# Substitutions in a minibinder against a RimI-like acetylase

How can a small helical protein grip a site that mixes aromatic rings, charged side chains and backbone groups? Burying greasy surface is favorable, but polar groups that give up water need new partners. The target here is a ribosomal protein S18 acetylase RimI-like enzyme from Actinomycetes, and the binder has 89 residues.

Target sequence: MTLLIRDGAPDDAEALTALLRRSRSVAMPWLASPHDEAATRWWMAHVVLAGQRVRVALDGGRVVGFAAVDGDWLAQLYVDPDHQGAGVGRALLDDAVRARPEGLSLRVFQRNIRARHFYEAAGFTLVDEDDGSRNEEREADCTYTWSPP

Starting binder: DSLEEAEEFYREFEKFMKRFMERNPLDPEKRRQFRRYYRRFEREFDRFLREYEDGDGDPEELFENFLRRMERLMRRMFKELGFFRNPFL

The predicted pose of the binder on its target:
């Protein structure tokens, strides 16, 4: 596998939307999707790609993951289910941490045990828990932070 | 044509917002916040139309500035109303 990471561009909106929706569906089949494909695509194009630092991971020209940083938050990190365990997520996370050397925060659902272990192994620390009343999915989430040593 | 692009964008934006709000009912406080943002979206489009009619500069630049302002407002609105907060991988 030859992994390339580049800046996201407006033309990526459709591929990133499809990847995000497929990744959530496979990783969290228990989770309701609060937004349909059209709403997600609009938000991807006009909010995420337009206003966040988006990095896209490619394998042979095919989009296999992306990450988005918004201020001091890792707002998005998604990997193609068929590329799980191939280091794509870690490469994107390391890229995001390099962009925020002073620290980076993220949220993850408490039930998403695999993701929580991934972030903990990467040096992120649990700093807060929420009962889910503030998120659209109404699922308990938690906040992790990374700070430079 | 920058006018046609702005009109098409705003038409699609309004369709998106109508559908979005139908699927995501808001409590009274958030409805007030939404109405405030919606008026700002309307003012940005009106501003573009006036600038375009007055010939105030390069039409492509006018559209790009309009789009940037709309997108900035949308990002702020979604954050303030708590939409698209996506925890995880």
């Amino acid at each position: 596998m030859t992994l390339l990471i580049r800046d996201g561009a407006p033309d990526d909106a459709e591929a990133l939307t499809a990847l995000l929706r497929r990744s959530r569906s496979v990783a969290m089949p228990w989770l309701a999707s609060p937004h349909d494909e059209a709403a997600t695509r609009w938000w991807m194009a006009h909010v995420v790609l337009a206003g966040q630092r988006v990095r896209v991971a490619l394998d042979g020209g095919r989009v296999v993951g992306f990450a988005a940083v918004d201020g001091d938050w890792l707002a998005q990190l998604y990997v193609d289910p068929d590329h799980q365990g191939a280091g794509v997520g870690r490469a994107l996370l390391d890229d995001a941490v390099r962009a925020r050397p002073e620290g980076l925060s993220l949220r993850v659902f408490q039930r998403n045990i695999r993701a929580r272990h991934f972030y903990e192994a990467a040096g992120f620390t649990l700093v807060d828990e929420d009962d889910g009343s503030r998120n659209e999915e109404r699922e308990a989430d938690c906040t992790y932070t990374w700070s430079p040593p | 044509d920058s006018l046609e692009e702005a009109e098409e964008f705003y038409r699609e934006f309004e369709k998106f917002m109508k559908r979005f709000m139908e699927r995501n009912p808001l409590d009274p406080e958030k409805r007030r916040q939404f109405r405030r943002y919606y008026r700002r979206f309307e003012r940005e489009f009106d501003r573009f139309l006036r600038e375009y009619e007055d010939g105030d500069g390069d039409p492509e630049e006018l559209f790009e500035n309009f789009l940037r302002r709309m997108e900035r407002l949308m990002r702020r609105m979604f954050k303030e109303l708590g939409f698209f907060r996506n925890p995880f991988l």

All structures and outcomes come from a structural model, so they are plausible predictions that no experiment has checked.

The binder initially lays its first and third helices against the target's Trp42 and His46, while its C-terminal tail reaches Leu77, Tyr78 and Phe109. Each round alters the working design, the best binder so far, and is compared with it. Substitutions always refer to the binder.

## Phe83→Leu

Q: What does Phe83→Leu do in the tail?

A: Predicted binding is about the same. The ring lay against the target's Glu136, while leucine finds no lasting partner. The pose shifts and binder Arg23 takes up Glu136, perhaps compensating. The substitution is not kept.

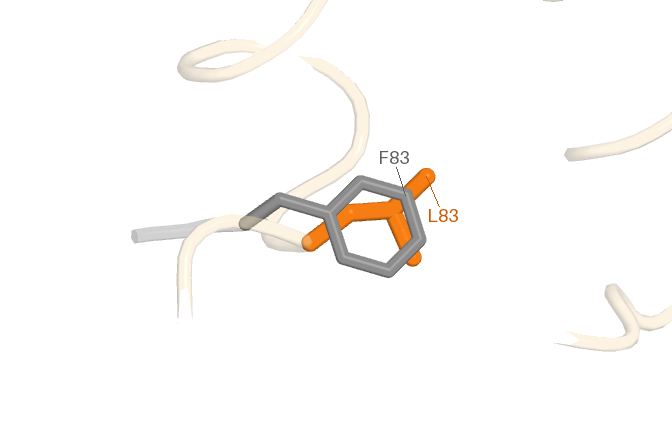
Phe83→Leu, with the old binder overlaid on the new pose, old side chain gray and new orange; target residues, blue elsewhere, are too distant to draw. Here and below, any dashes link polar atoms that lie close in one sampled model; only those that persist from model to model count as bonds in the text.

## Phe20→Leu/Lys79→Leu

Q: How does Phe20→Leu/Lys79→Leu fare in the helices?

A: The model sees little difference. Leu20 rests on the target's His35 as phenylalanine did, and Lys79 had only grazed the target's Asp70, so neither substitution gives up much directly. The working design stays.

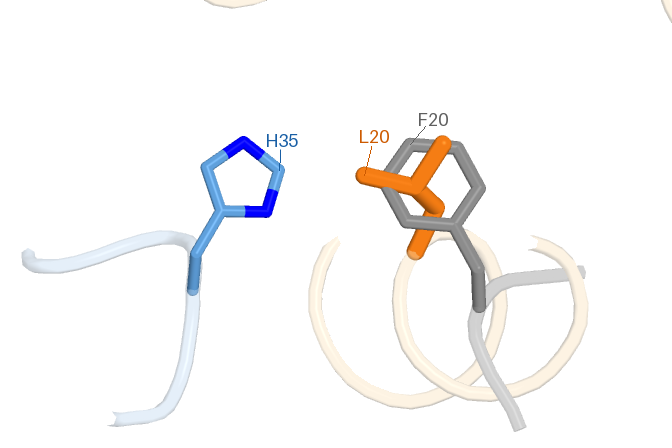
Phe20→Leu beside the target's His35.

## Glu71→Leu

Q: What follows from Glu71→Leu in the third helix?

A: The binder is predicted to bind more weakly. Glutamate hydrogen-bonds to the target's His46 and lies against both it and Ala50. Leucine still touches the histidine but loses the bond and the Ala50 contact, suggesting that hydrophobic contact alone is insufficient here.

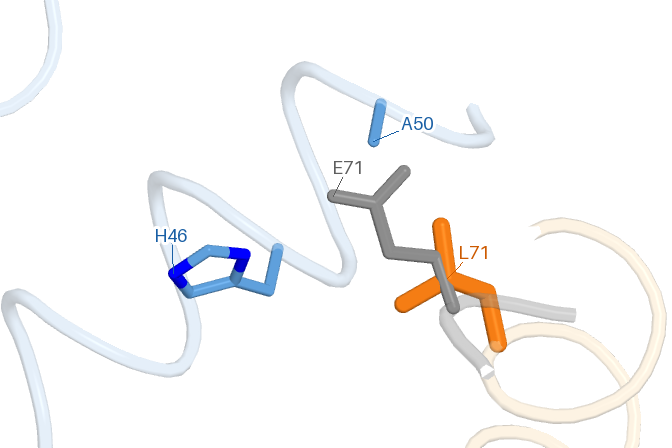
Glu71→Leu with the target's His46 and Ala50.

## Glu71→Phe

Q: And Glu71→Phe?

A: By the model, binding is far less likely, and no reliable pose emerges. A bulky ring cannot reproduce glutamate's hydrogen bond to the target's His46, though without a pose that explanation is conjecture.

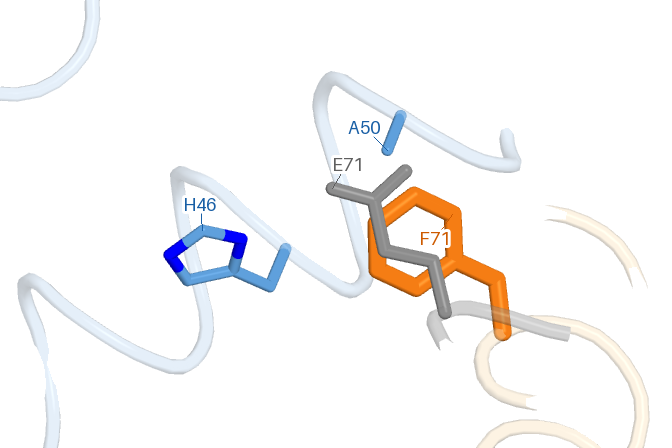
Glu71→Phe near the target's His46 and Ala50.

## Glu71→Pro/Phe83→Tyr/Phe88→Met

Q: What comes of Glu71→Pro/Phe83→Tyr/Phe88→Met?

A: Predicted binding weakens. Pro71 touches the target's His46 and Ala50 without the hydrogen bond, and proline tends to disturb helices. Tyr83 leaves the target's Glu136, and Met88 only brushes Met28, Tyr78 and Phe109, where phenylalanine sat snugly. Any of these could contribute.

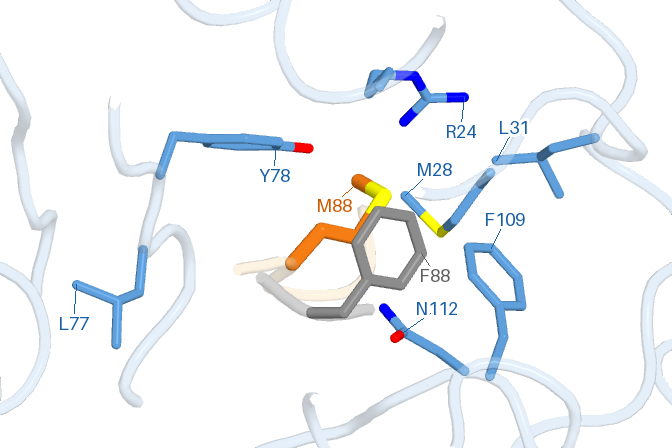
Phe88→Met among target residues including Arg24, Met28, Tyr78 and Phe109.

## Glu12→Tyr/Gly82→Arg/Pro87→Arg

Q: What is the effect of Glu12→Tyr/Gly82→Arg/Pro87→Arg?

A: The design is about as likely to bind, by the model. Tyr12 adds the target's Ala38 to its Trp42 contact, and Arg82 finds no partner. Arg87 forms a salt bridge with the target's Glu137 but approaches its positive Arg24, while binder Phe88 loses packing. Gains and losses may cancel, and nothing is carried forward.

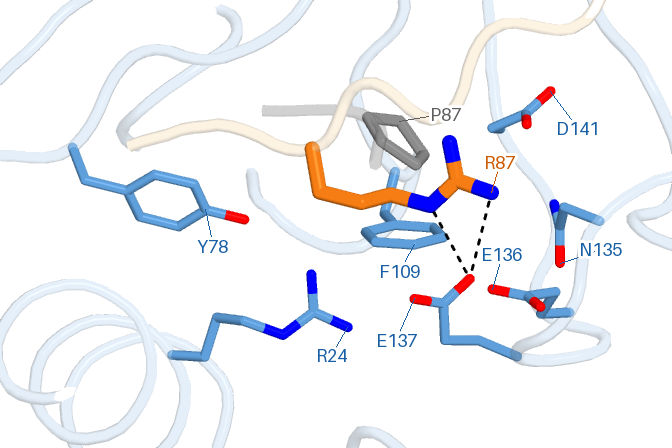
Pro87→Arg with target residues including Arg24, Tyr78, Phe109 and Glu137.

## Asn24→Arg/Phe88→Pro

Q: How about Asn24→Arg/Phe88→Pro, both in loops?

A: Predicted affinity hardly moves. The new arginine hydrogen-bonds to the backbone of the target's Glu136, which asparagine only skimmed. Pro88 retains the target's Arg24, Met28 and Tyr78 but loses Phe109, hinting that an aromatic ring is dispensable here. The working design is unchanged.

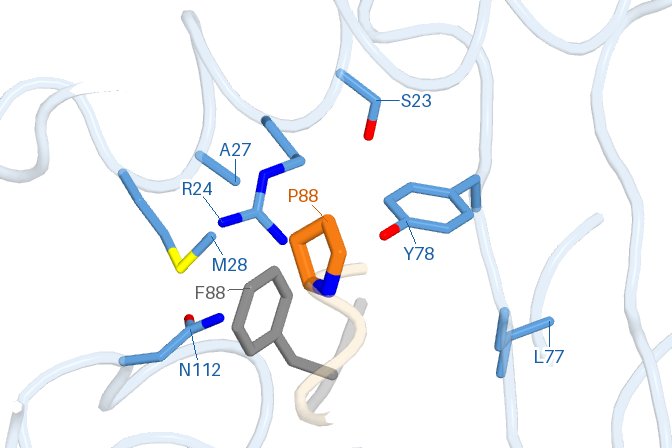
Phe88→Pro near the target's Arg24, Met28 and Tyr78.

## Glu71→Asp/Leu89→Arg

Q: What happens with Glu71→Asp/Leu89→Arg?

A: The model finds binding much less likely and gives no dependable pose. Aspartate keeps the charge but may be too short to reach the target's His46. Arginine replaces a terminal leucine nestled against the target's hydrophobic Leu77, Val79 and Phe118. Either could be responsible.

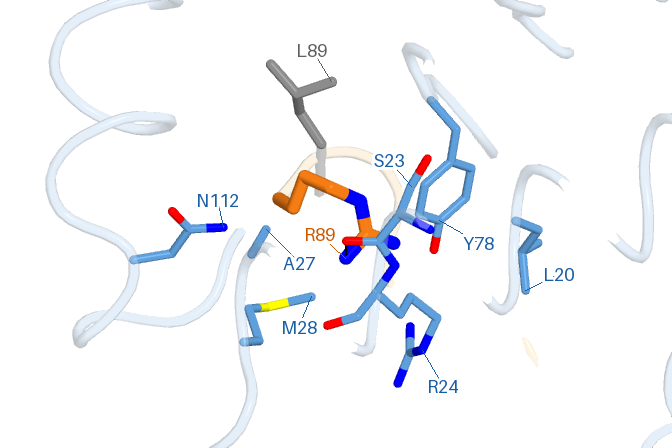
Leu89→Arg with target residues including Leu20, Arg24, Met28 and Tyr78.

## Phe9→Tyr/Phe13→Leu/Leu67→Phe

Q: Where does Phe9→Tyr/Phe13→Leu/Leu67→Phe lead?

A: It leads to weaker predicted binding. Phe9 sat against the target's Trp42 and His46, which tyrosine scarcely reaches. Leu13 still meets Trp42, but Phe67 loses leucine's light touch on His46. Other third-helix contacts also go, so the helices may seat less well.

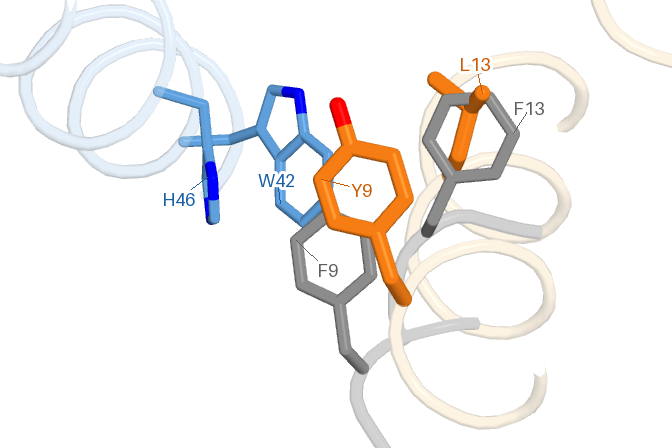
Phe9→Tyr/Phe13→Leu beside the target's Trp42 and His46.

## Asn86→Tyr/Phe88→Gly

Q: What does Asn86→Tyr/Phe88→Gly do in the tail?

A: This binder is predicted to bind more tightly, and becomes the working design. Where asparagine made only glancing contacts, Tyr86 lies against the target's Arg107, Val108 and Phe109 and hydrogen-bonds to Asn135 and Asp141. Gly88 trades ring packing for backbone hydrogen bonds with the target's Leu77 and Asn112, and Tyr86's backbone pairs with Ala75. Glycine's flexibility may let the tail settle along this strand, but the two effects cannot be separated.

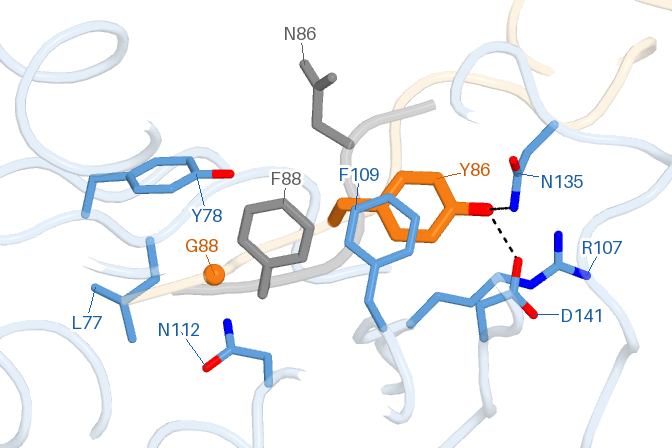
Asn86→Tyr/Phe88→Gly with target residues including Leu77, Arg107, Phe109, Asn112 and Asp141.

## Glu71→Ser/Arg85→Trp

Q: How does Glu71→Ser/Arg85→Trp compare?

A: It is less likely to bind, by the model. Short Ser71 hydrogen-bonds to the backbone of the target's His46 but loses glutamate's packing. Trp85 removes a positive charge near the target's Arg107, yet gives up Trp73 and barely reaches Ala75 and Gln76. Lost packing may outweigh the relief from repulsion.

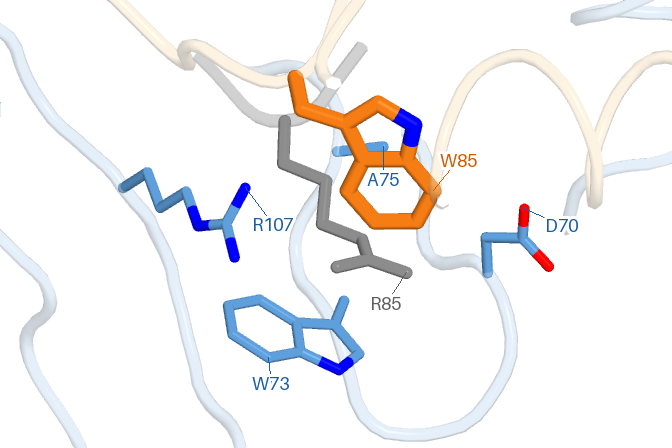
Arg85→Trp near the target's Asp70, Trp73, Ala75 and Arg107.

## Phe9→Leu/Gly88→Gln/Leu89→Ile

Q: What results from Phe9→Leu/Gly88→Gln/Leu89→Ile?

A: Predicted binding is far weaker. Leu9 loses the target's His46 and only grazes Trp42. Gln88 touches the target's Met28 and Tyr78 but lacks glycine's backbone hydrogen bonds. Ile89 keeps its backbone bond to the target's Leu77 while losing packing there. Both helix and tail seem to suffer.

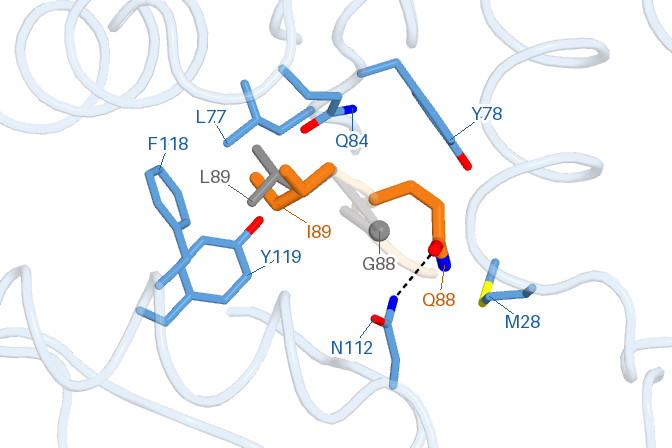
Gly88→Gln/Leu89→Ile with target residues including Met28, Leu77, Tyr78 and Phe118.

## Pro87→Arg

Q: What does Pro87→Arg do alone, between Tyr86 and Gly88?

A: The model now makes binding more likely, and the substitution is kept. Proline lay against the target's Leu74 to Leu77 but has no backbone NH to donate. In a shifted pose, arginine pairs its backbone with the target's Ala75 and Leu77, rests on Phe109 and forms salt bridges with Glu137 and Asp141. Its earlier trio made little difference, so the benefit probably depends on the surrounding sequence.

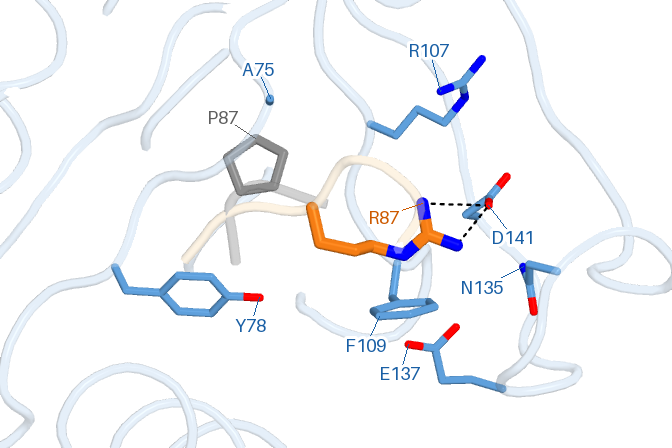
Pro87→Arg with target residues including Ala75, Phe109, Glu137 and Asp141.

## Met74→Leu/Phe83→Val/Arg85→Phe

Q: What about Met74→Leu/Phe83→Val/Arg85→Phe?

A: Tighter binding is predicted, and all three enter the working design. Leu74 keeps the target's Trp42 but loses His46, and Val83 lets go of Glu136. As the pose shifts, Phe85 settles against the target's Trp43 and Glu136, and its backbone hydrogen-bonds to Gln76. New packing and the removal of a charge near the target's Arg107 may help, though no substitution is isolated.

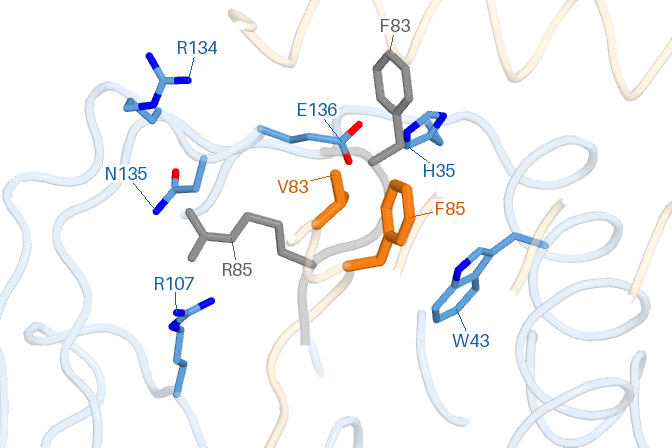
Phe83→Val/Arg85→Phe with target residues including Trp43, Arg107 and Glu136.

## Tyr10→His/Phe13→Ala/Arg19→Phe

Q: How does the first helix take Tyr10→His/Phe13→Ala/Arg19→Phe?

A: Binding becomes much less likely, by the model. Position 10 has no lasting target contact either way. Ala13 still meets the target's Trp42, with far less surface, and Phe19 exchanges a hydrogen bond to the target's Pro34 backbone for packing. These contacts do not fully explain so large a drop.

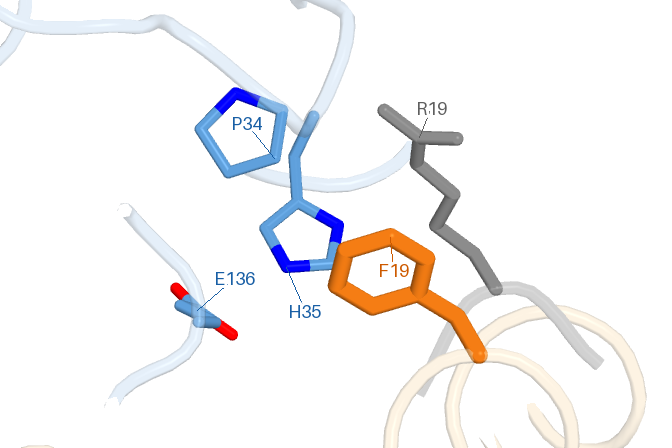
Arg19→Phe beside the target's Pro34, His35 and Glu136.

## Glu71→Gln/Tyr86→Arg

Q: What is the outcome of Glu71→Gln/Tyr86→Arg?

A: The binder is predicted to bind far more weakly. Gln71 preserves glutamate's contacts, though not its charge. In the working design, Tyr86 now lies among the target's Leu20, Arg24, Thr40 and Trp43, hydrogen-bonding to Thr40. Arginine abandons that pocket and sits beside the target's like-charged Arg107. This looks the likelier cause, but glutamine is not tested alone.

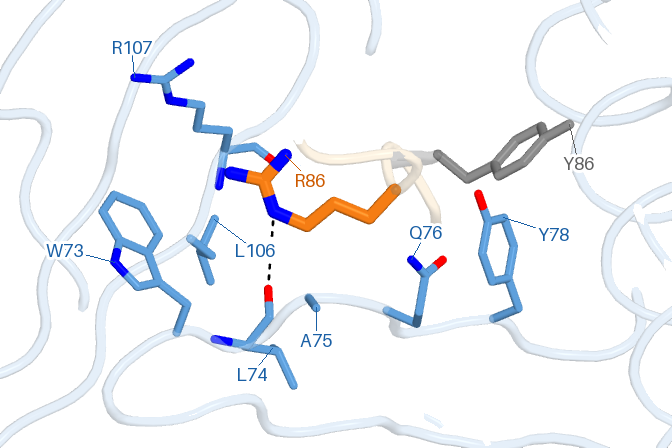
Tyr86→Arg near target residues including Ala75, Gln76 and Arg107.

## What this target wants from a binder

The best design carries Met74→Leu/Phe83→Val/Arg85→Phe/Asn86→Tyr/Pro87→Arg/Phe88→Gly. The model is confident in its interface and rates it far more likely to bind than the start.

Final binder: DSLEEAEEFYREFEKFMKRFMERNPLDPEKRRQFRRYYRRFEREFDRFLREYEDGDGDPEELFENFLRRMERLLRRMFKELGVFFYRGL

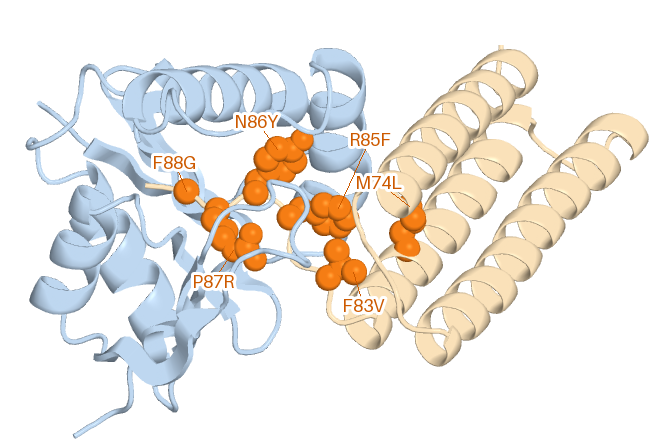
The final complex, target pale blue and binder pale orange, with side chains that differ from the start as orange spheres.

On the helices, the predictions favor hydrophobic cover for the target's Trp42, supplied by binder Phe9, Phe13, Phe16 and Leu74. They also favor binder Glu71 against the target's His46, since every design replacing it fares worse, although only leucine and phenylalanine are tested alone.

In the tail, they favor aromatic rings at binder positions 85 and 86 against the target's Trp43, arginine at 87 reaching the target's Asp141, flexible glycine at 88, and leucine at 89 against the target's Leu77 and Phe118. The tail's backbone should be free to hydrogen-bond along the target's Gln76 to Tyr78. Binder position 83 appears tolerant.

The predictions argue against a hydrophobic residue at binder position 71 and, on evidence from combined substitutions, against shrinking Phe9, reducing Phe13 to alanine, or placing arginine at 86 or 89.